Researcher: The starting design is an antibody Fv against a putative endonuclease from Bacteroidota.

Target: MHTVYILFSEKLDRFYTGETTDLDKRIAFHMDSPANKFTAKAKDWKLFLQFQCECKPQALKIERHIKNMKSKTYIRNLLKYPEIIDKLKKEYPC

Starting design: VH: QVQLVQSGAEVKKPGASVKVSCKASGYTFTSYFMHWVRQAPGQGLEWMGYILPSNGKAKYNEKFRGKATMTSDTSASTAYMELSSLRSDDTAVYYCARSLSVYQGMNYWGQGTTVTVSS VL: DIVMTQSPSTLSASVGDRVTITCKASQDIDSFLAWYQQKPGKAPKLLISDASFKGSGVPSRFSGSGSGTEFTLTISSLQPDDFATYFCQQSYSDSTTFGQGTKLEIK

Backbone model:
Amino acid sequence: MHTVYILFSEKLDRFYTGETTDLDKRIAFHMDSPANKFTAKAKDWKLFLQFQCECKPQALKIERHIKNMKSKTYIRNLLKYPEIIDKLKKEYPC
Amino acid sequence: QVQLVQSGAEVKKPGASVKVSCKASGYTFTSYFMHWVRQAPGQGLEWMGYILPSNGKAKYNEKFRGKATMTSDTSASTAYMELSSLRSDDTAVYYCARSLSVYQGMNYWGQGTTVTVSS
Amino acid sequence: DIVMTQSPSTLSASVGDRVTITCKASQDIDSFLAWYQQKPGKAPKLLISDASFKGSGVPSRFSGSGSGTEFTLTISSLQPDDFATYFCQQSYSDSTTFGQGTKLEIK
């Protein structure tokens, strides 16, 4: 299962976007490891949003698109307008 | 069309257990959180917890830890909530409800399942 | 837990009135606040999320406002279909909580 996920830190007031096949393992990695210098800055990361993709290339391209937007407003809009997720899946087909 | 259809009403004695089902249709079951909310007669809404079907992980309101067990069957697009050691004050309507994120309101609700616990 | 306190507990009003229901949070919850309408024997219906974002099919007379610790739901011109109980809900934490409810009754 190819998951795009977004974490939120209340402490930092920041979002982090990633891709994984094992969401629990990946979240634990972000909490316990200094390897990702961005997420290592806080210990209060919580899952904000996740969705399944049909293949790895789709998940990676959508993850990259969300990261490149660099916009808290865009990320909040994914909740308000879930059709954006559907449009991204159509734009980045398998 | 998003639908959440719950199992029928239950009458139980104190000490028994009950398992309520919530069958989802019209959306990707694994992409959404499934919440359980109870409402005692004449009372407000009380959040019990959620499950994320994609990983099978649940988060419980501490009041219900050890009392409620939330599970899901992704092949059947069905969420379950089991209550153990029932007491008369567990008499309530139990709702399943869906959200895209834990940071968002619950936009679709099941019809509710009435559980009555009486001796 | 984040405590959500609604006021008033009961509100009597007439068709055509402008009514306001208030919800206060025990801590800053940004805009992570939802409003629900519930009629007797029915499941709650989501009206507003993110403090002010109206859901699909929600009449224009409903509006939400606020941020931080204080939020309002306003019905600009009350209709007969609006007599119900209203709940707020904080979604700031993943241990979400509801307000105690406001019953809106016909005068």

How does it sit?

Modeller: Every structure and binding effect here is computed, not measured. Numbering is sequential along each chain; residues marked heavy or light are the binder's, and the rest are the target's. Heavy CDR3 lies across strand residues Phe8, Phe48 and Leu49 and helical Leu79. Light Asp30 and Asp50 form salt bridges with Arg76, the latter also with Lys80.

Researcher: Take heavy T30H and S101M with light F53S. Heavy Thr30's backbone hydrogen-bonds to Gln50, heavy Ser101 bonds to Phe48's backbone and touches Leu79, and light Phe53 rests against Lys80 and Tyr81. Is this variant predicted to bind more strongly?

Modeller: No, it appears to bind more weakly. It has no reliable pose, and no single change can be blamed.

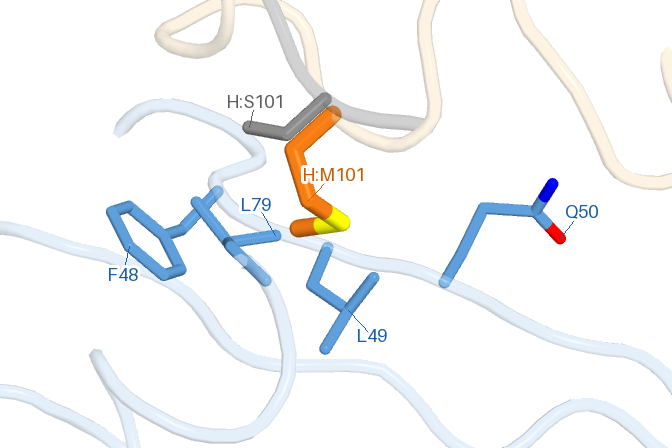
Heavy S101M overlaid on the earlier pose near Phe48 and Leu79, with the old side chain gray, the new orange and target residues blue. In every panel, a dashed line is a polar contact in that particular model; the text goes by what most predictions agree on, which may be fewer bonds.

Researcher: Heavy Asn55 hydrogen-bonds to Asp24, heavy Leu100 touches Leu49 and Leu79, and light Phe32 meets Phe48 and Arg76. Do heavy N55S and L100R with light F32W favour binding or disfavour it?

Modeller: They favour it in the prediction, and all three carry forward. Heavy Ser55 only grazes Asp24. Heavy Arg100 keeps both leucine contacts, reaches Pro82 and bonds to the Leu78 and Leu79 backbones. Light Trp32 offers the same partners a broader ring. Either larger side chain might help, but neither is isolated.

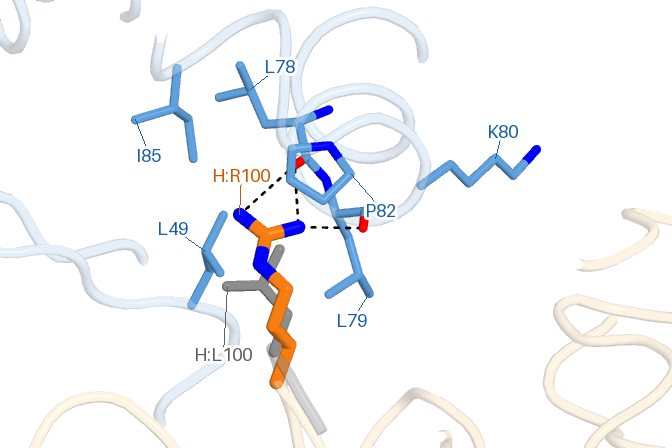
Heavy L100R near Leu49, Leu78, Leu79 and Pro82.

Researcher: Heavy S101V replaces the serine bonded to Phe48's backbone, beside Leu79. What's the predicted effect?

Modeller: Negative, and strongly so, with no dependable pose. Valine, like methionine, lacks the hydroxyl for that bond and may crowd the site.

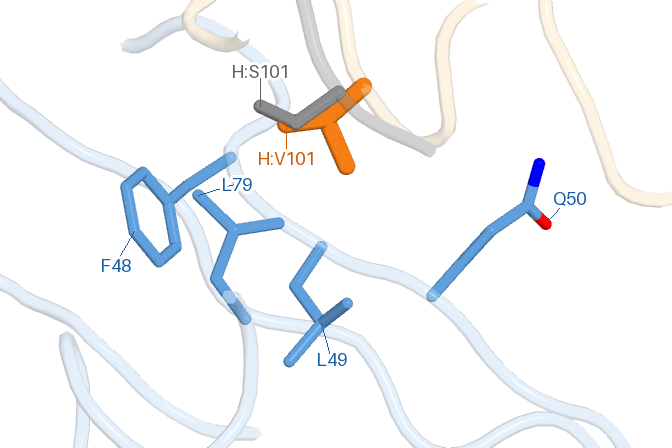
Heavy S101V near Phe48 and Leu79.

Researcher: Light Trp32 touches Phe48 and Arg76, and light Phe53 now touches Tyr81. Is the light W32R and F53I variant predicted to bind more strongly?

Modeller: No, it appears comparable, so neither is kept. Light Arg32 lies against the like-charged Arg76, and the salt bridges from light Asp30 to Arg76 and light Asp50 to Lys80 go. Packing may compensate: light Ile53 meets Lys80 and Tyr81, and heavy Tyr103 reaches Glu10.

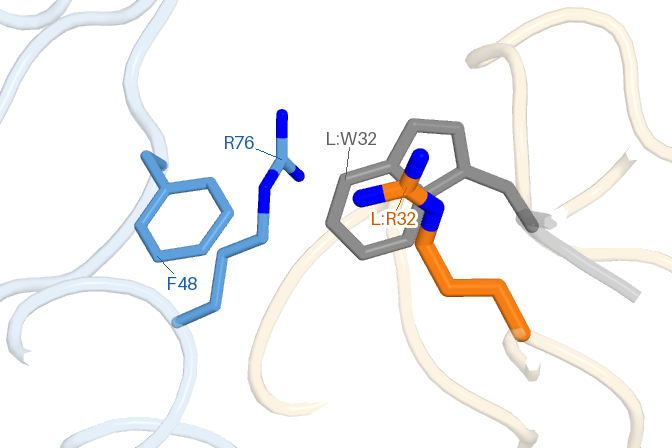
Light W32R near Phe48 and Arg76.

Researcher: Heavy Thr30 and Ser31 only brush Gln50 and Gln52, while light Phe53 leans on Tyr81. Do heavy T30Q and S31N with light F53W favour binding?

Modeller: They are predicted to disfavour it. Heavy Gln30 makes only glancing contact, but heavy Asn31 hydrogen-bonds to Gln50 and Gln52, and light Trp53 covers Lys80 and Tyr81. These added contacts don't explain the decline.

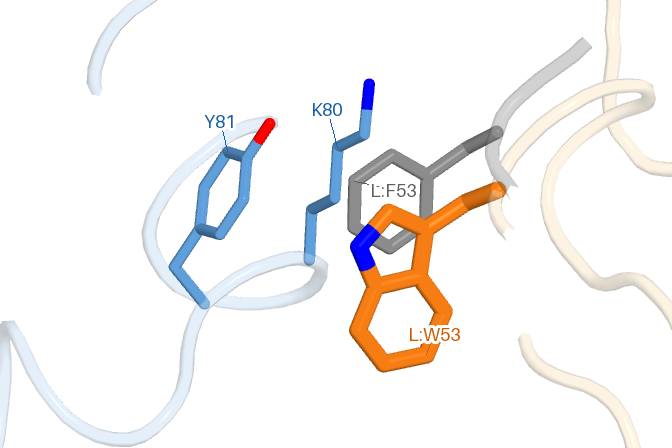
Light F53W near Lys80 and Tyr81.

Researcher: Heavy Tyr103 sits against Phe8 and Phe48. What's the expected effect of heavy Y103F?

Modeller: Neutral, so tyrosine stays. The ring keeps both partners and adds Lys46, while light Ser31 gains a hydrogen bond to Arg76. The hydroxyl seems dispensable here.

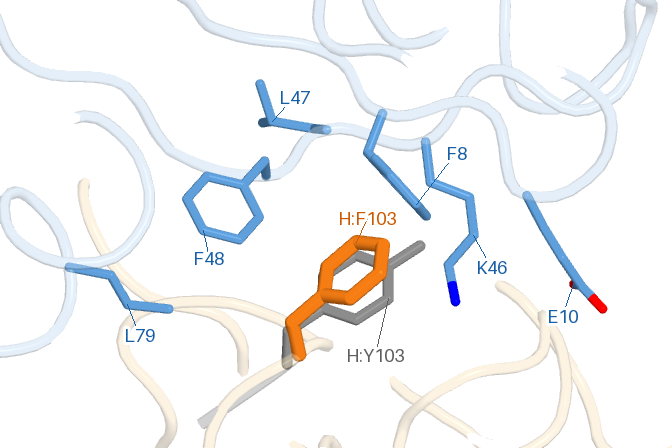
Heavy Y103F near Phe8, Lys46 and Phe48.

Researcher: Light F53I alone removes the ring beside Tyr81. Is stronger binding predicted?

Modeller: No, it appears comparable, and phenylalanine stays. Isoleucine contacts Lys80 instead, perhaps an even trade.

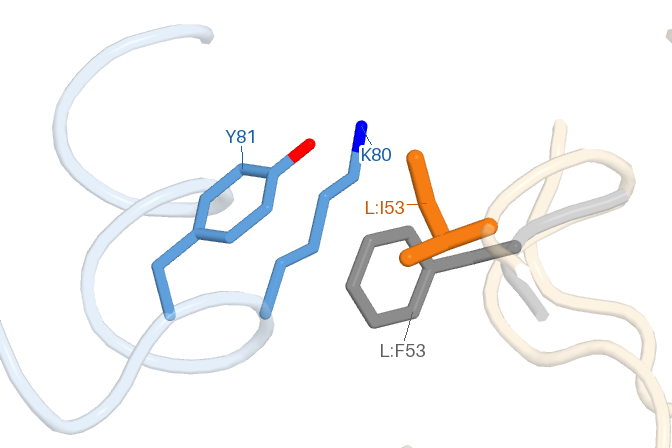
Light F53I near Lys80 and Tyr81.

Researcher: Does light W32Y, changing the ring against Phe48 and Arg76, favour binding or disfavour it?

Modeller: It heavily disfavours predicted binding, leaving the pose uncertain. Since phenylalanine and arginine were both accommodated, losing tryptophan cannot be the whole reason. Tyrosine's rigidly held hydroxyl may fit poorly.

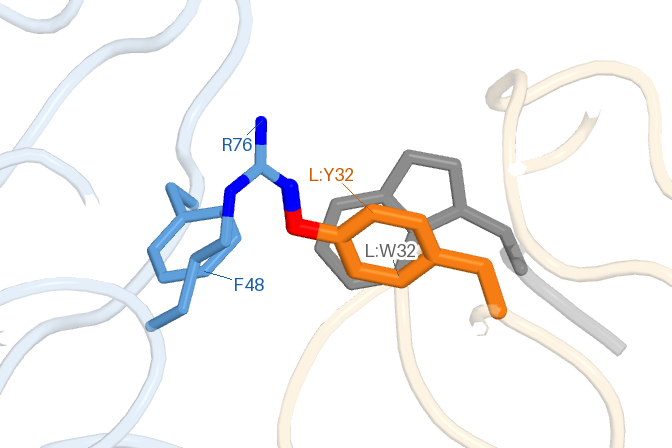
Light W32Y near Phe48 and Arg76.

Researcher: Heavy Val102 skims Leu47, and heavy Tyr103 contacts Phe8 and Phe48. What's the computed effect of heavy V102A with Y103N?

Modeller: Sharply negative, without a credible pose. Losing the ring against two phenylalanines is a plausible cause, though the alanine may contribute.

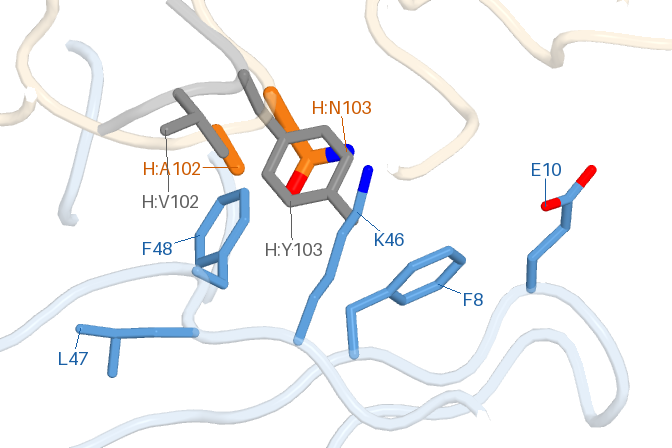
Heavy V102A and Y103N near Phe8, Leu47 and Phe48.

Researcher: Neither heavy Thr28 nor light Ser91 steadily touches the target. Is the heavy T28L and light S91A variant predicted to bind more strongly?

Modeller: Yes, it appears to, and it becomes the best design so far. Neither new residue makes steady contact either. Heavy Arg100 trades Pro82 and its backbone bonds for a bond to Gln50's backbone, heavy Tyr103 reaches Glu10, and heavy Lys59 nears the like-charged Lys46. The benefit may be indirect, through how the loops settle.

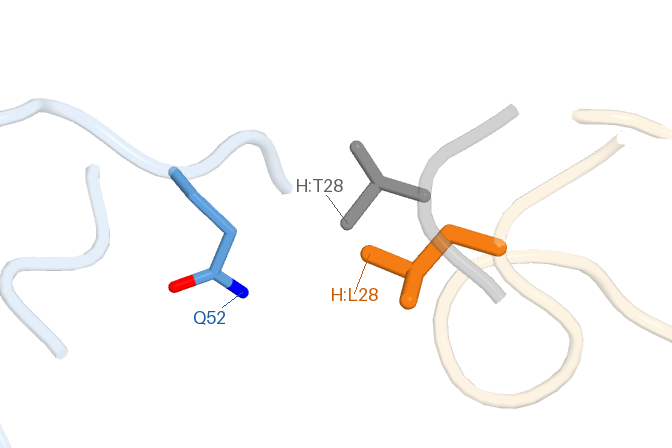
Heavy T28L with target Gln52.

Researcher: Heavy Phe33 rests on Leu47. Does heavy F33L favour binding or disfavour it?

Modeller: It disfavours it, as modelled. Leucine makes no steady contact, probably lacking the reach. Heavy Ser55 meets Asp24, but the contacts just gained with Gln50, Glu10 and Lys46 disappear.

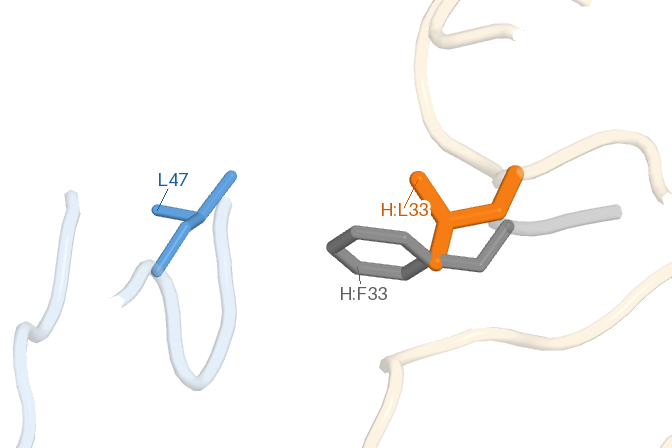
Heavy F33L near Leu47.

Researcher: Heavy L28T and light A91S revert two residues without steady contacts, while heavy R100V replaces the arginine touching Leu49, Leu79 and Gln50's backbone. What's the predicted effect?

Modeller: Very negative, with no trustworthy pose. The reversions undo an earlier gain, and short, branched valine may also fail to span the two leucines.

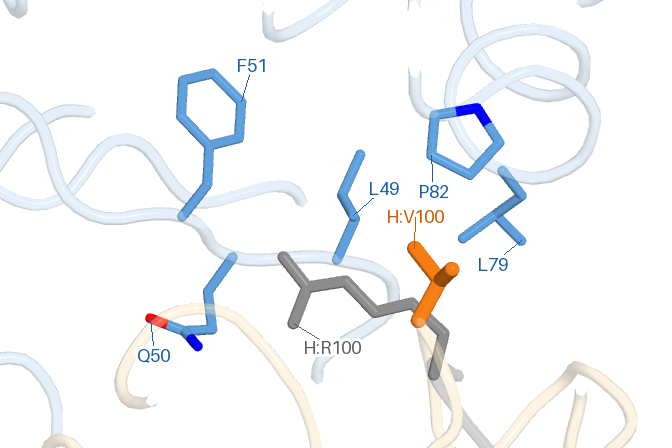
Heavy R100V near Leu49, Gln50 and Leu79.

Researcher: Light Tyr92 now touches Phe8 and hydrogen-bonds to Asp13. Is the light Y92R variant predicted to bind more strongly?

Modeller: Yes, it appears stronger, and the change is kept. Arginine lies along Phe8 and Glu10, bonds to Glu10's backbone and forms a salt bridge with Asp13. A long, positive side chain likely suits this acidic patch, adding attraction while preserving packing.

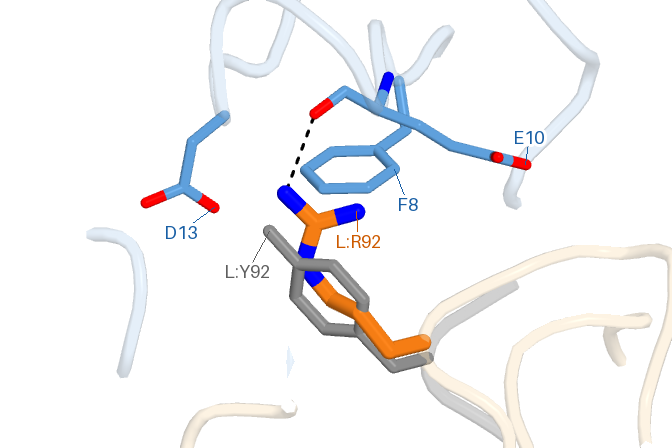
Light Y92R near Phe8, Glu10 and Asp13.

Researcher: Heavy Arg100 still contacts Leu49, Leu79 and Gln50's backbone. Does heavy R100L favour predicted binding or disfavour it?

Modeller: Neither, it seems, so arginine stays. Leucine loses the hydrogen bond but touches both target leucines, suggesting that nonpolar reach matters more here than charge.

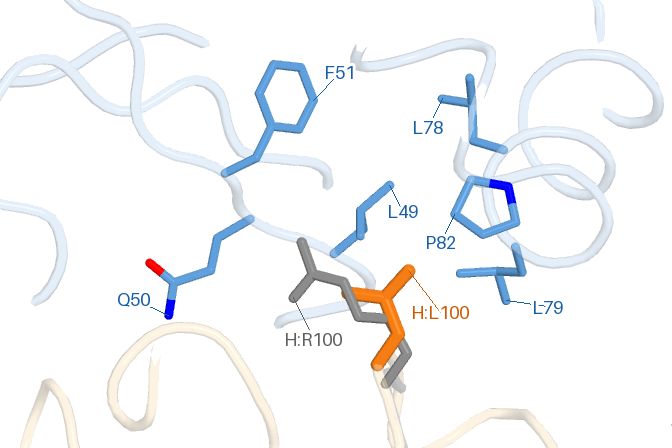
Heavy R100L near Leu49, Gln50 and Leu79.

Researcher: Light Trp32 now meets Phe8, Phe15, Phe48 and Arg76, and light Asp50 pairs with Arg76 and Lys80. What's the expected effect of light W32Y with D50Y?

Modeller: Strongly negative, and the pose is unresolved. Removing the acid presumably costs its salt bridges, but light W32Y was already very damaging alone, so light D50Y's share is unknown.

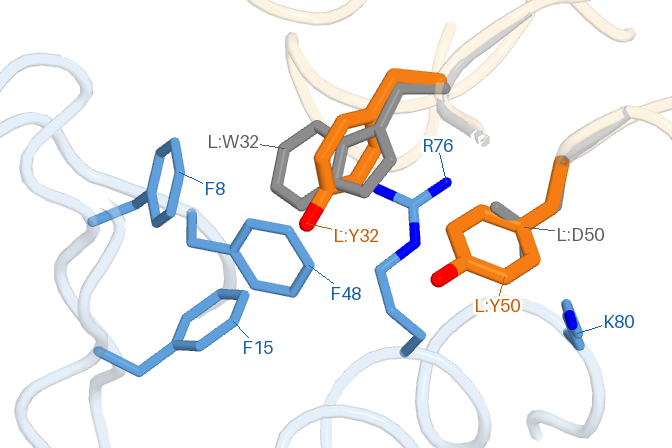
Light W32Y and D50Y overlaid on the earlier pose near Phe48, Arg76 and Lys80.

Researcher: Heavy Lys59 is near Lys46. Light Asp94 forms a salt bridge with Lys46 and a backbone hydrogen bond to the like-charged Glu10. Is heavy K59R with light D94K predicted to bind more strongly?

Modeller: No, it appears weaker. Heavy Arg59 has no steady contact, and light Lys94 scarcely reaches Lys46. Heavy Arg100 returns to its earlier partners, heavy Tyr103 leaves Glu10, and light Trp32 leaves Phe15. The lost salt bridge may matter, though the changes aren't separated.

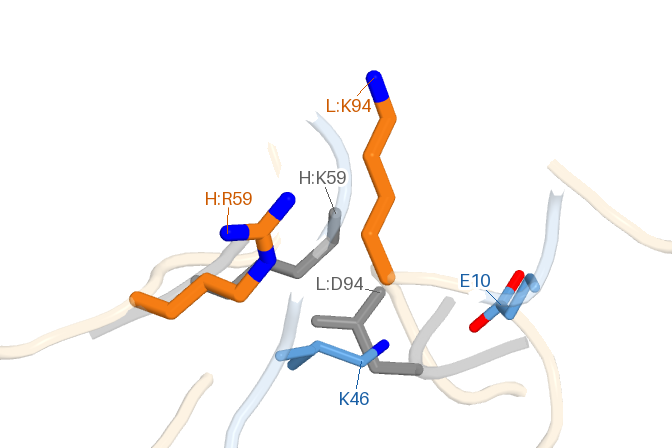
Light D94K and heavy K59R near Glu10 and Lys46.

Researcher: Which design is best overall?

Modeller: The one carrying heavy T28L, N55S and L100R with light F32W, S91A and Y92R. It is predicted to bind far better than the start, with a confidently modelled interface.

Final design: VH: QVQLVQSGAEVKKPGASVKVSCKASGYLFTSYFMHWVRQAPGQGLEWMGYILPSSGKAKYNEKFRGKATMTSDTSASTAYMELSSLRSDDTAVYYCARSRSVYQGMNYWGQGTTVTVSS VL: DIVMTQSPSTLSASVGDRVTITCKASQDIDSWLAWYQQKPGKAPKLLISDASFKGSGVPSRFSGSGSGTEFTLTISSLQPDDFATYFCQQARSDSTTFGQGTKLEIK

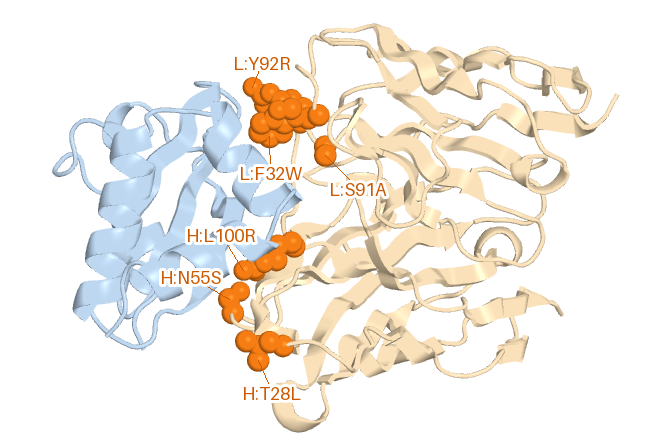
The final complex, with the target pale blue, the binder pale orange and side chains that differ from the start as orange spheres.

Researcher: What does this target want from a binder?

Modeller: The predictions favour covering its nonpolar face: phenylalanine at heavy 33 on Leu47, arginine or leucine at heavy 100 across Leu49 and Leu79, tyrosine or phenylalanine at heavy 103 against Phe8 and Phe48, and tryptophan at light 32, though arginine seems tolerated there. They also favour serine at heavy 101, bonded to Phe48's backbone.

Around that face, they favour complementary charge, most clearly light Arg92 by Glu10 and Asp13. Light Asp50 by Arg76 and Lys80, and light Asp94 by Lys46, look worth keeping, although neither was changed alone. They argue against valine at heavy 101, leucine at heavy 33 and tyrosine at light 32, and, less certainly, against valine at heavy 100 or losing the ring at heavy 103.